The binder covers a mostly helical surface of a DUF2188 domain-containing protein from the Terrabacteria group. Serines and threonines share this patch with a tyrosine, a histidine and several arginines, and loops lie alongside it.

Target sequence: MAKLSAKQRDKLPDDEFAYIADDGERKLPVNDAGHVRSAASYFSTTDFQSGDAKRKAAKKVLAAADEHGVELADTRTVTKAAKKKPAR

Starting design, a 91-residue minibinder: SLSLEEKVKALNKLVYEYSENHDMSDTFIKFFEQLEEYQVAVQDGDSDEKLAALLEKLQKKYDVLEADLKKNGMYEILEAIRKRFEAIKEA

A model of the two together, with the target as the first chain:
Amino acid sequence: MAKLSAKQRDKLPDDEFAYIADDGERKLPVNDAGHVRSAASYFSTTDFQSGDAKRKAAKKVLAAADEHGVELADTRTVTKAAKKKPAR
Amino acid sequence: SLSLEEKVKALNKLVYEYSENHDMSDTFIKFFEQLEEYQVAVQDGDSDEKLAALLEKLQKKYDVLEADLKKNGMYEILEAIRKRFEAIKEA
């Protein structure tokens, strides 16, 4: 339900983003239920710098889903990514 | 032209960018979720039978979304989605 303007995005703490790239770009905001659902649905299109980064981002989306009362099925890309073993 | 996978990613990206700046109805969110399921099946190289079944489900969600967007006067985003969905079906 909430819209996220550039100014509102800048005020969000880093832990409201599921993925922070090596260059510092903050991606996949999860600050409310709507954004959690959007992040989960865009997860398969998001470019991650490593398999470890992808797994960590997936776990953050799942934690945010729990916080905001969003159910994410075990068959979703994000749920499966959170369970994958880290790449070496 | 673009592959099926690239066409599906383009629609997924359009919907995501819209979601960053607008509230999405439950109907819109359900379409987005079904689109992601179809996209994953395309990326994974699933069978033609599975892809056809998922596309049918996506079409049904699109039809509900189309009616909802028309009812609410949201023609610009509807047209953008429609064009990309037609390209996917033609691939």
């Amino acid at each position: 339900m909430a819209k996220l303007s550039a100014k509102q995005r800048d005020k969000l703490p880093d832990d409201e983003f599921a993925y922070i790239a090596d260059d510092g770009e903050r991606k996949l905001p999860v600050n409310d239920a709507g954004h959690v659902r959007s992040a989960a649905s865009y997860f398969s299109t998001t470019d991650f710098q490593s398999g470890d980064a992808k797994r960590k981002a997936a776990k953050k989306v799942l934690a945010a889903a729990d916080e905001h009362g969003v159910e994410l099925a075990d068959t979703r890309t994000v749920t499966k990514a959170a369970k994958k073993k880290p790449a070496r | 032209s673009l592959s099926l996978e690239e066409k599906v990613k383009a629609l997924n990206k359009l919907v995501y960018e819209y979601s960053e700046n607008h509230d999405m109805s439950d109907t819109f969110i359900k379409f987005f979720e079904q689109l992601e399921e179809y996209q994953v099946a395309v990326q994974d190289g699933d069978s033609d039978e599975k892809l056809a079944a998922l596309l049918e489900k996506l079409q049904k969600k699109y039809d509900v979304l189309e009616a909802d967007l028309k009812k609410n006067g949201m023609y610009e985003i509807l047209e953008a989605i429609r064009k990309r969905f037609e390209a996917i079906k033609e691939a």

All structures and outcomes here are computed, and none is measured. Each variant is made from, and compared with, the best design so far, called the working design. Target residues are marked as such, and all others belong to the binder.

## Position 43

Is Gln43His an upgrade?

Result: No, it is predicted to be more of a sidegrade. Gln43, on helix 2, only grazes target Ser44, and histidine finds no lasting partner. Elsewhere, Phe32 gains contact with target Tyr42 while Asn12 and Asp23 lose hydrogen bonds to the target backbone, with little net effect. Gln43 stays.

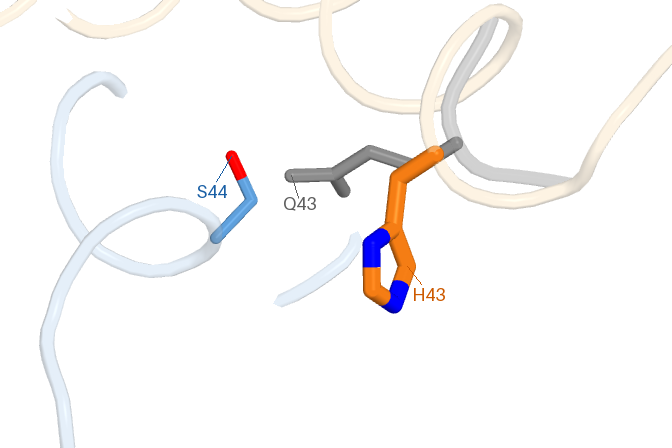
Gln43His near target Ser44, with the old side chain in gray, the new one in orange and the target in blue. Each close-up shows one of several predicted models, with close polar atoms joined by dashes; the text counts only contacts that most of the models share.

## Valine at 29

Can I order Ile29Val without worrying about losing binding?

Result: Yes, binding is predicted to hold steady. Ile29, on helix 2, rests against target Arg37, which the shorter valine hardly reaches. New contacts elsewhere, from Lys9 to target Thr45 and between the backbones of Glu20 and target Leu4, may compensate. The edit is not kept.

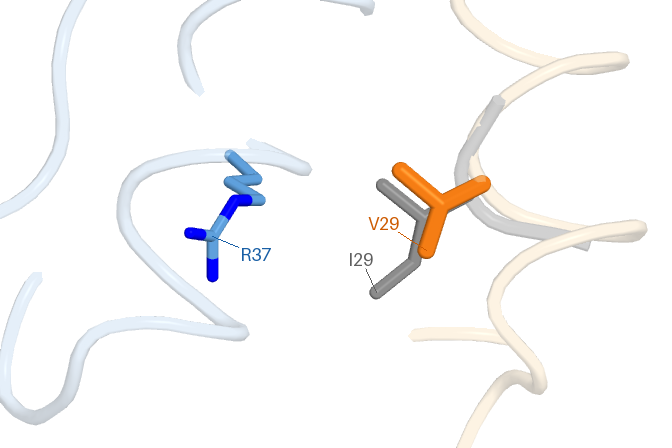
Ile29Val beside target Arg37.

## Positions 16 and 33

Would you expect Tyr16Phe + Glu33Ile to help this binder engage the target?

Result: No, the pair is predicted to hinder engagement severely. Tyr16, on helix 1, lies against target Ser38 and Tyr42, while Glu33, on helix 2, skims target Arg37, Ser41 and Arg76. The variant cannot be placed reliably on the target. Losing the tyrosine hydroxyl or an acid near arginines could each matter, and neither edit is kept.

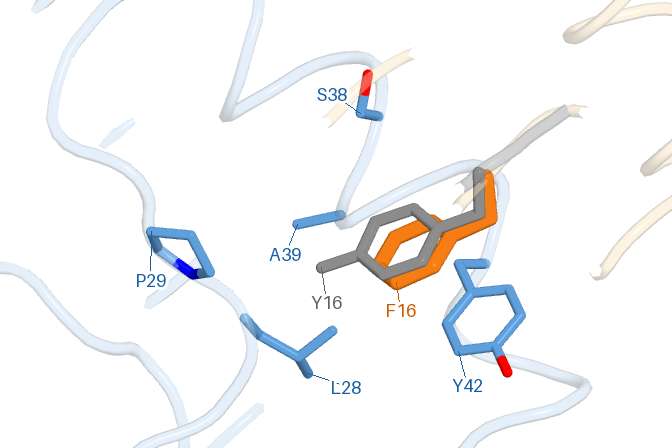
Tyr16Phe, overlaid on the earlier design's pose, near target Leu28, Ser38 and Tyr42.

## Leucine at 29

Where does the Ile29Leu variant land relative to the working design?

Result: Above it, in the prediction. Both side chains lean on target Arg37, so the contacts alone do not explain the gain. Leucine branches farther from the backbone and generally suits a helix better, which may contribute. Leu29 enters the working design.

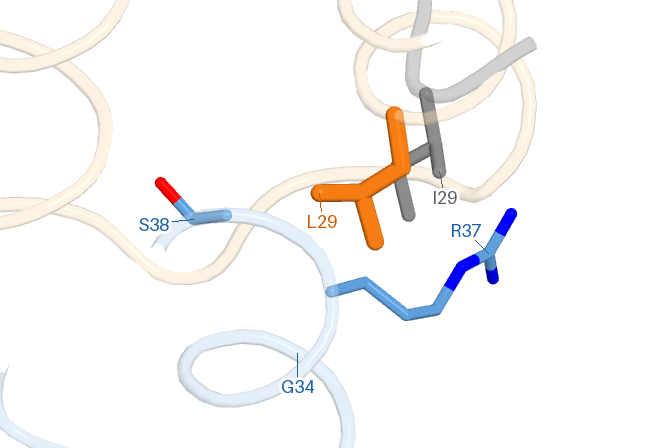
Ile29Leu with target Gly34, Arg37 and Ser38.

## Positions 16 and 24

How does Tyr16Arg + Met24Ile affect this binder compared with the working design?

Result: It probably underperforms by a wide margin. No dependable complex emerges. Arginine puts a flexible, charged chain where a ring meets target Ser38 and Tyr42, whereas Met24, in a loop, only brushes target Ser38. That makes position 16 the likelier cause, though the pair cannot prove it. Both edits are dropped.

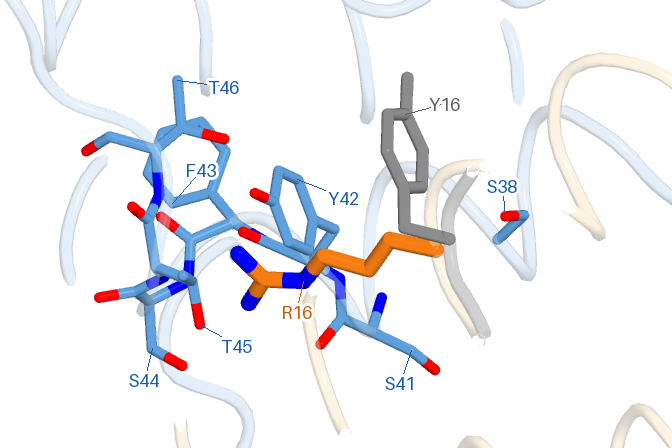
Tyr16Arg, overlaid on the earlier design's pose, near target Ser38, Tyr42 and Thr45.

## Position 26

Could you help me understand the effect of Asp26Glu on how well the binder recognises the target?

Result: Predicted recognition looks essentially the same. Either acid on helix 2 forms a salt bridge with target Arg37, suggesting some freedom in length. Lys30 also comes near that like-charged arginine, and Gln39 loses its hydrogen bond to target Thr45. Asp26 stays.

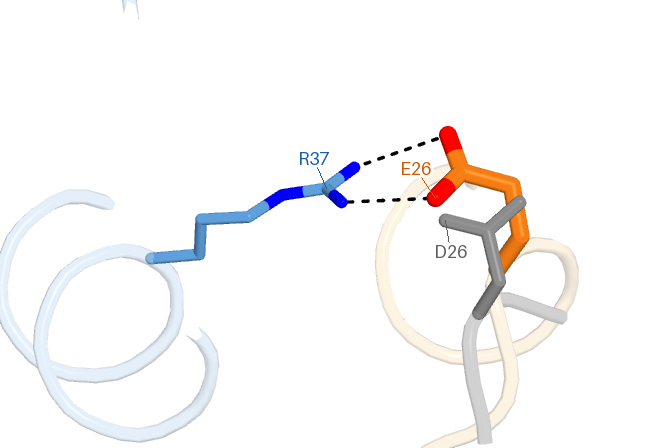
Asp26Glu beside target Arg37.

## Position 32

Is Phe32Leu an upgrade?

Result: No, it is a predicted downgrade. From helix 2, Phe32 spans target Ser38, Ser41 and Tyr42. Leucine still meets the serines but loses the tyrosine, so being hydrophobic seems insufficient without the ring's reach and flat face. Phe32 stays.

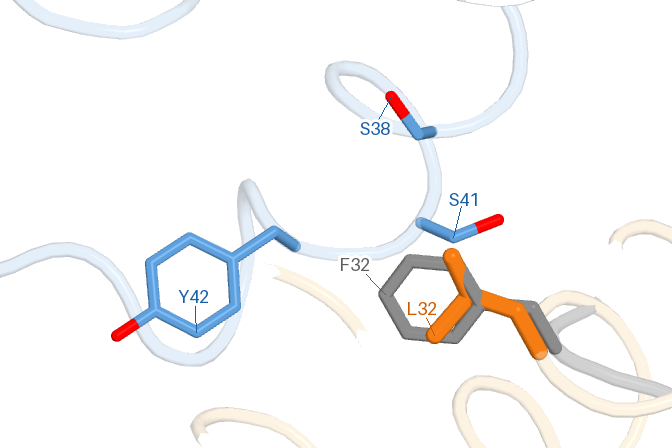
Phe32Leu with target Ser38, Ser41 and Tyr42.

## Tryptophan at 21

Can I order Asn21Trp without worrying about losing binding?

Result: No, binding is expected to drop. Asn21, on helix 1, has only glancing contact with target Lys3 and Leu4. Tryptophan lies along target Leu4, Ser5 and Ala6, and its backbone hydrogen-bonds to that of target Leu4. These added contacts do not account for the decline. Asn21 stays.

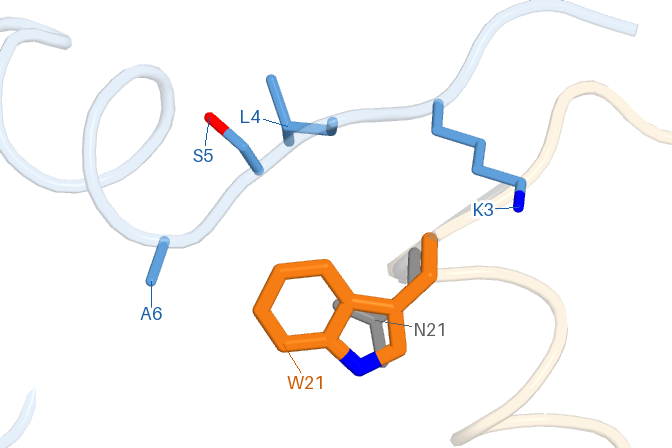
Asn21Trp with target Lys3, Leu4, Ser5 and Ala6.

## Serine at 16

Would you expect Tyr16Ser to help this binder engage the target?

Result: No, it should greatly hinder engagement, by the prediction. The binder no longer has a credible placement. Serine keeps a hydroxyl but is probably much too short to cover target Ser38 and Tyr42 as the ring does. This edit stands alone, so the loss traces to position 16, where tyrosine remains.

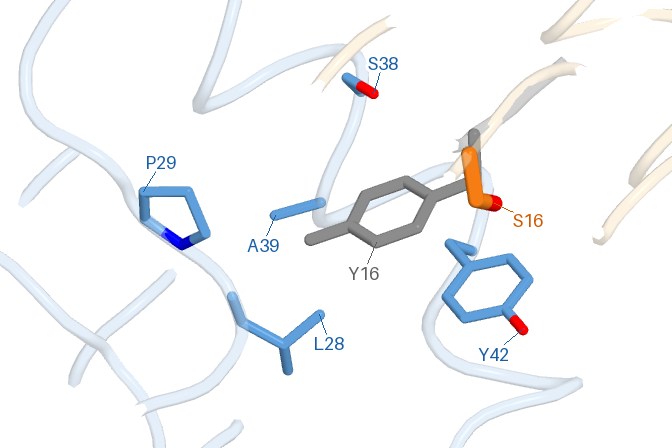
Tyr16Ser, overlaid on the earlier design's pose, near target Pro29, Ser38 and Tyr42.

## Position 36

Where does the Glu36Ser variant land relative to the working design?

Result: Above it, as computed. Glu36, on helix 2, touches target Ser41, forms a salt bridge with target Arg76 and hydrogen-bonds to target Thr77. Serine gives up the latter partners, but stays against target Ser41 and hydrogen-bonds to its backbone. A short side chain may allow a closer fit, with less flexibility to lose than glutamate. Ser36 is carried forward.

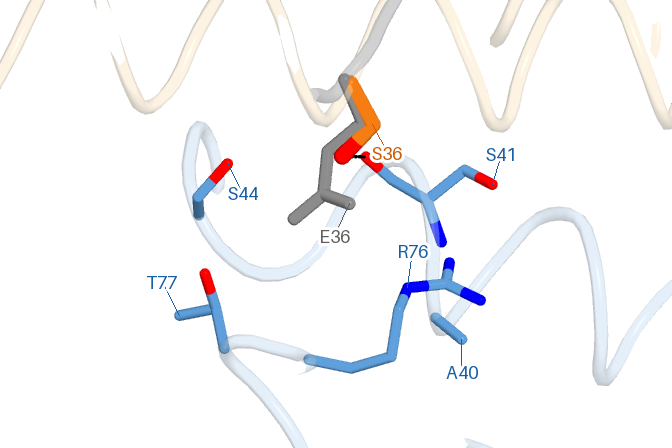
Glu36Ser with target Ser41, Arg76 and Thr77.

## Asparagine at 16

How does Tyr16Asn affect this binder compared with the working design?

Result: It probably falls far short. Tyr16 now nestles against target Leu28, Ser38 and Tyr42, and with asparagine the arrangement of the complex becomes uncertain. Like serine, a small polar amide seems unable to fill the ring's place. Tyr16 stays.

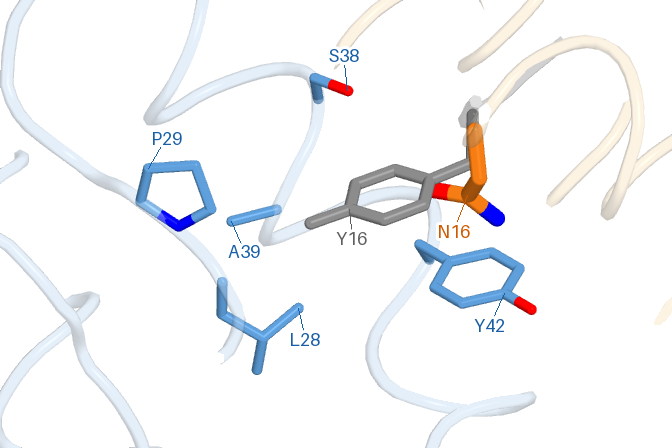
Tyr16Asn, overlaid on the earlier design's pose, near target Leu28, Ser38 and Tyr42.

## Positions 20 and 39

What does Glu20Ile + Gln39Ser do to how well the binder recognises the target?

Result: Predicted recognition improves. On helix 1, position 20 trades a salt bridge with target Arg9 for packing against target Pro29 and His35, and its backbone hydrogen-bonds to that histidine. On helix 2, position 39 loses a hydrogen bond to target Ser44 and only grazes target Thr45, to which Asn12 also loses its bond. The new packing may outweigh these polar losses, but neither edit is tested alone. Both are carried forward.

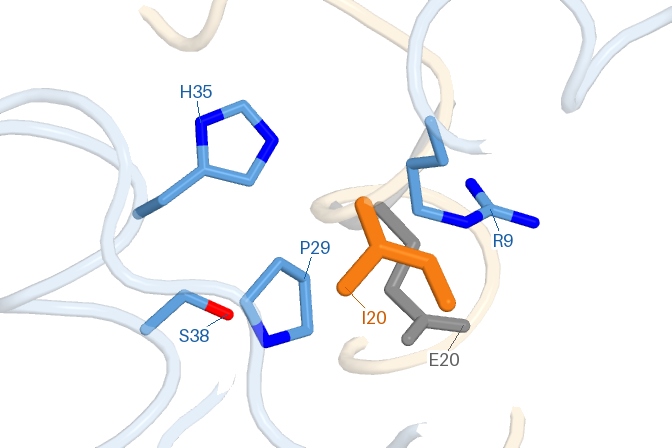
Glu20Ile with target Arg9, Pro29 and His35.

## Positions 29 and 32

Is Leu29Asp + Phe32Val an upgrade?

Result: No, it is a large predicted downgrade. Leu29 normally lies against target Arg37, and Phe32 against target Ser38, Ser41 and Tyr42, but the variant has no trustworthy placement. Although aspartate could in principle pair with arginine, removing so much nonpolar surface from helix 2 probably costs more. Each edit's share is unknown, and neither is kept.

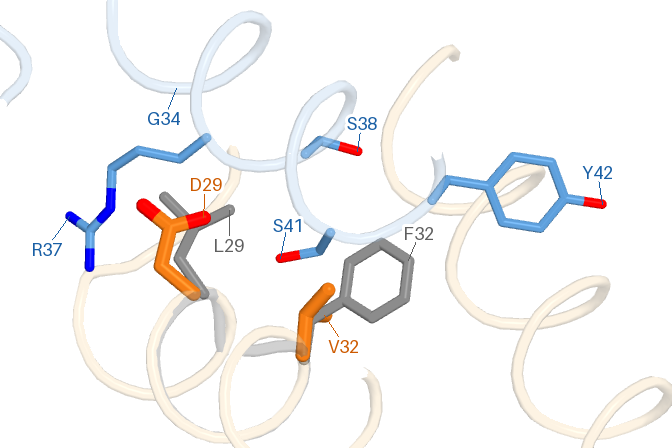
Leu29Asp + Phe32Val, overlaid on the earlier design's pose, near target Arg37, Ser41 and Tyr42.

## Positions 13 and 36

Can I order Lys13Met + Ser36Tyr without worrying about losing binding?

Result: No, predicted binding drops sharply. Met13, on helix 1, makes fuller contact with target Tyr42 than lysine does. Tyr36 reaches target Arg76 and hydrogen-bonds to the backbone of target Thr77 instead of target Ser41. Meanwhile Ile20 loses its hold on target His35. The bulky ring may shift the binder, though methionine could share the blame. Both edits are dropped.

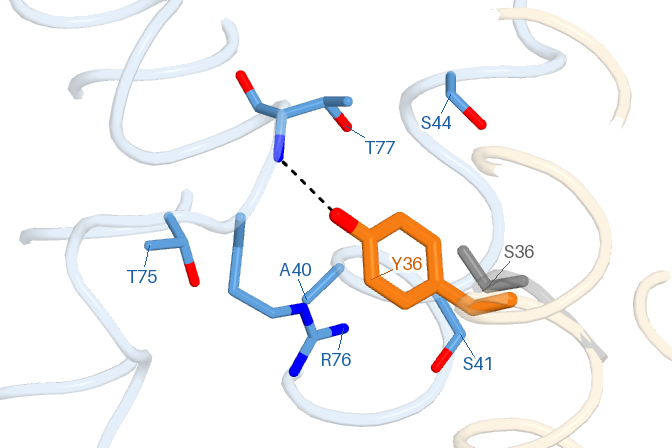
Ser36Tyr with target Ser41, Arg76 and Thr77.

## Position 20

Would you expect Ile20Gln to help this binder engage the target?

Result: No, it is expected to hinder engagement. Glutamine still meets target Pro29 but loses both the packing and the hydrogen bond with target His35. A backbone bond to target Leu4 and a restored bond from Asn12 to target Thr45 apparently do not make up for this. The site seems to prefer nonpolar packing, and Ile20 stays.

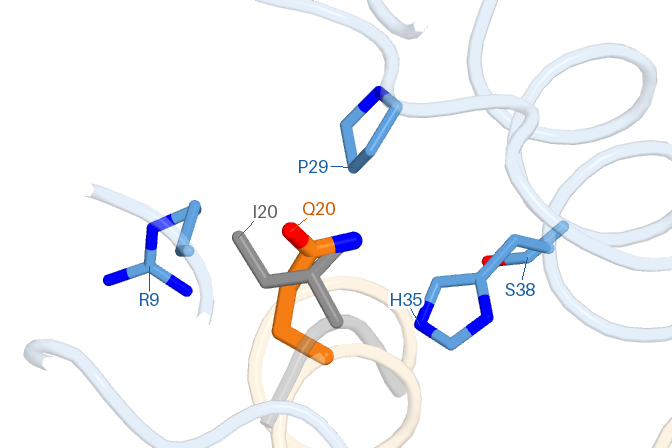
Ile20Gln with target Arg9, Pro29 and His35.

## Positions 12 and 24

Where does the Asn12Met + Met24Val variant land relative to the working design?

Result: It is predicted to land above it. Met12, on helix 1, sits against target Tyr42 as asparagine does. In the loop, Val24 lightly touches target Lys3, whereas Met24 has no consistent partner. Methionine may be a better neighbour for an aromatic ring, but the contacts change too little to credit either edit. Both join the working design.

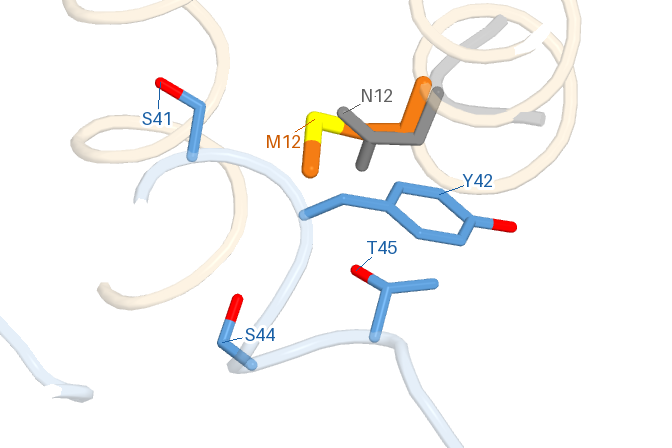
Asn12Met with target Ser41, Tyr42 and Thr45.

## Positions 12 and 36

How does Met12Tyr + Ser36Leu affect this binder compared with the working design?

Result: It probably underperforms badly. The variant cannot be positioned with confidence. Tyrosine replaces a pliable chain beside target Tyr42 with a rigid ring, and leucine lacks the hydroxyl for bonding to the backbone of target Ser41. Either could crowd the interface, and neither is kept.

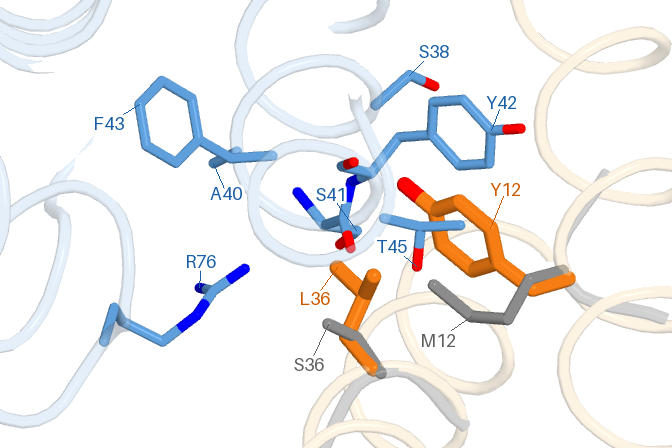
Met12Tyr + Ser36Leu, overlaid on the earlier design's pose, near target Ser41, Tyr42 and Arg76.

## Tyrosine at 21

Could you explain the effect of Asn21Tyr on how well the binder recognises the target?

Result: Recognition looks essentially unchanged in the prediction. Asn21 now hydrogen-bonds to target Arg9. Tyrosine does so too and also lies against the arginine, without evident benefit. Its tolerance here suggests that aromatic character alone does not explain the tryptophan result, although the surrounding design differs. Asn21 stays.

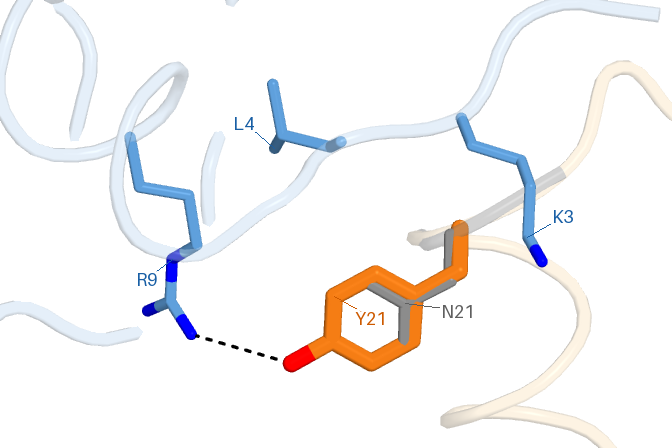
Asn21Tyr with target Lys3, Leu4 and Arg9.

## Which design ranks highest?

The best design overall: SLSLEEKVKALMKLVYEYSINHDVSDTFLKFFEQLSEYSVAVQDGDSDEKLAALLEKLQKKYDVLEADLKKNGMYEILEAIRKRFEAIKEA

It carries Asn12Met + Glu20Ile + Met24Val + Ile29Leu + Glu36Ser + Gln39Ser. It is predicted to be far better than the start, and its interface is modelled with confidence.

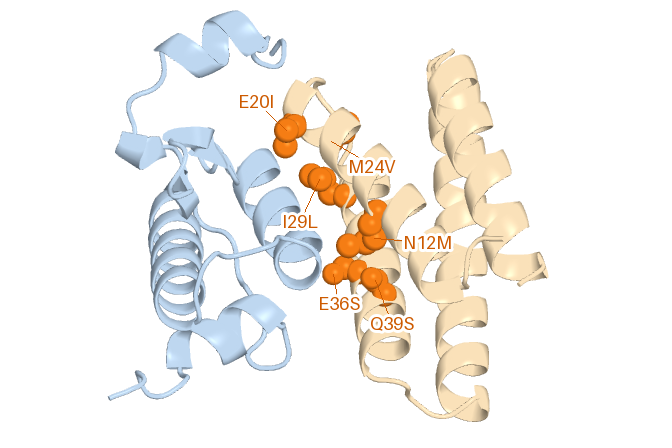
The whole final complex, with the target in pale blue, the binder in pale orange and side chains that differ from the start as orange spheres.

## What does this target want from a binder?

The predictions favor aromatic side chains over target Ser38 and Tyr42, supplied by Tyr16 and Phe32, with Met12 and the hydrogen-bonding Ser19 alongside. Around them, they favor nonpolar Ile20 against target Pro29 and His35, Leu29 against target Arg37, and a small hydroxyl side chain at 36 that bonds to the backbone of target Ser41. Acids at 26 and 33 pair with target Arg37, whereas the starting salt bridges to target Arg9 and Arg76 appear dispensable.

They argue against replacing Tyr16, shrinking Phe32, or placing glutamine at 20 or tryptophan at 21. Bulk at 36 also looks risky, though it is only tested alongside other edits. Overall, they favor a close fit around the target helix bearing Ser38 and Tyr42 over extra contacts at the edges.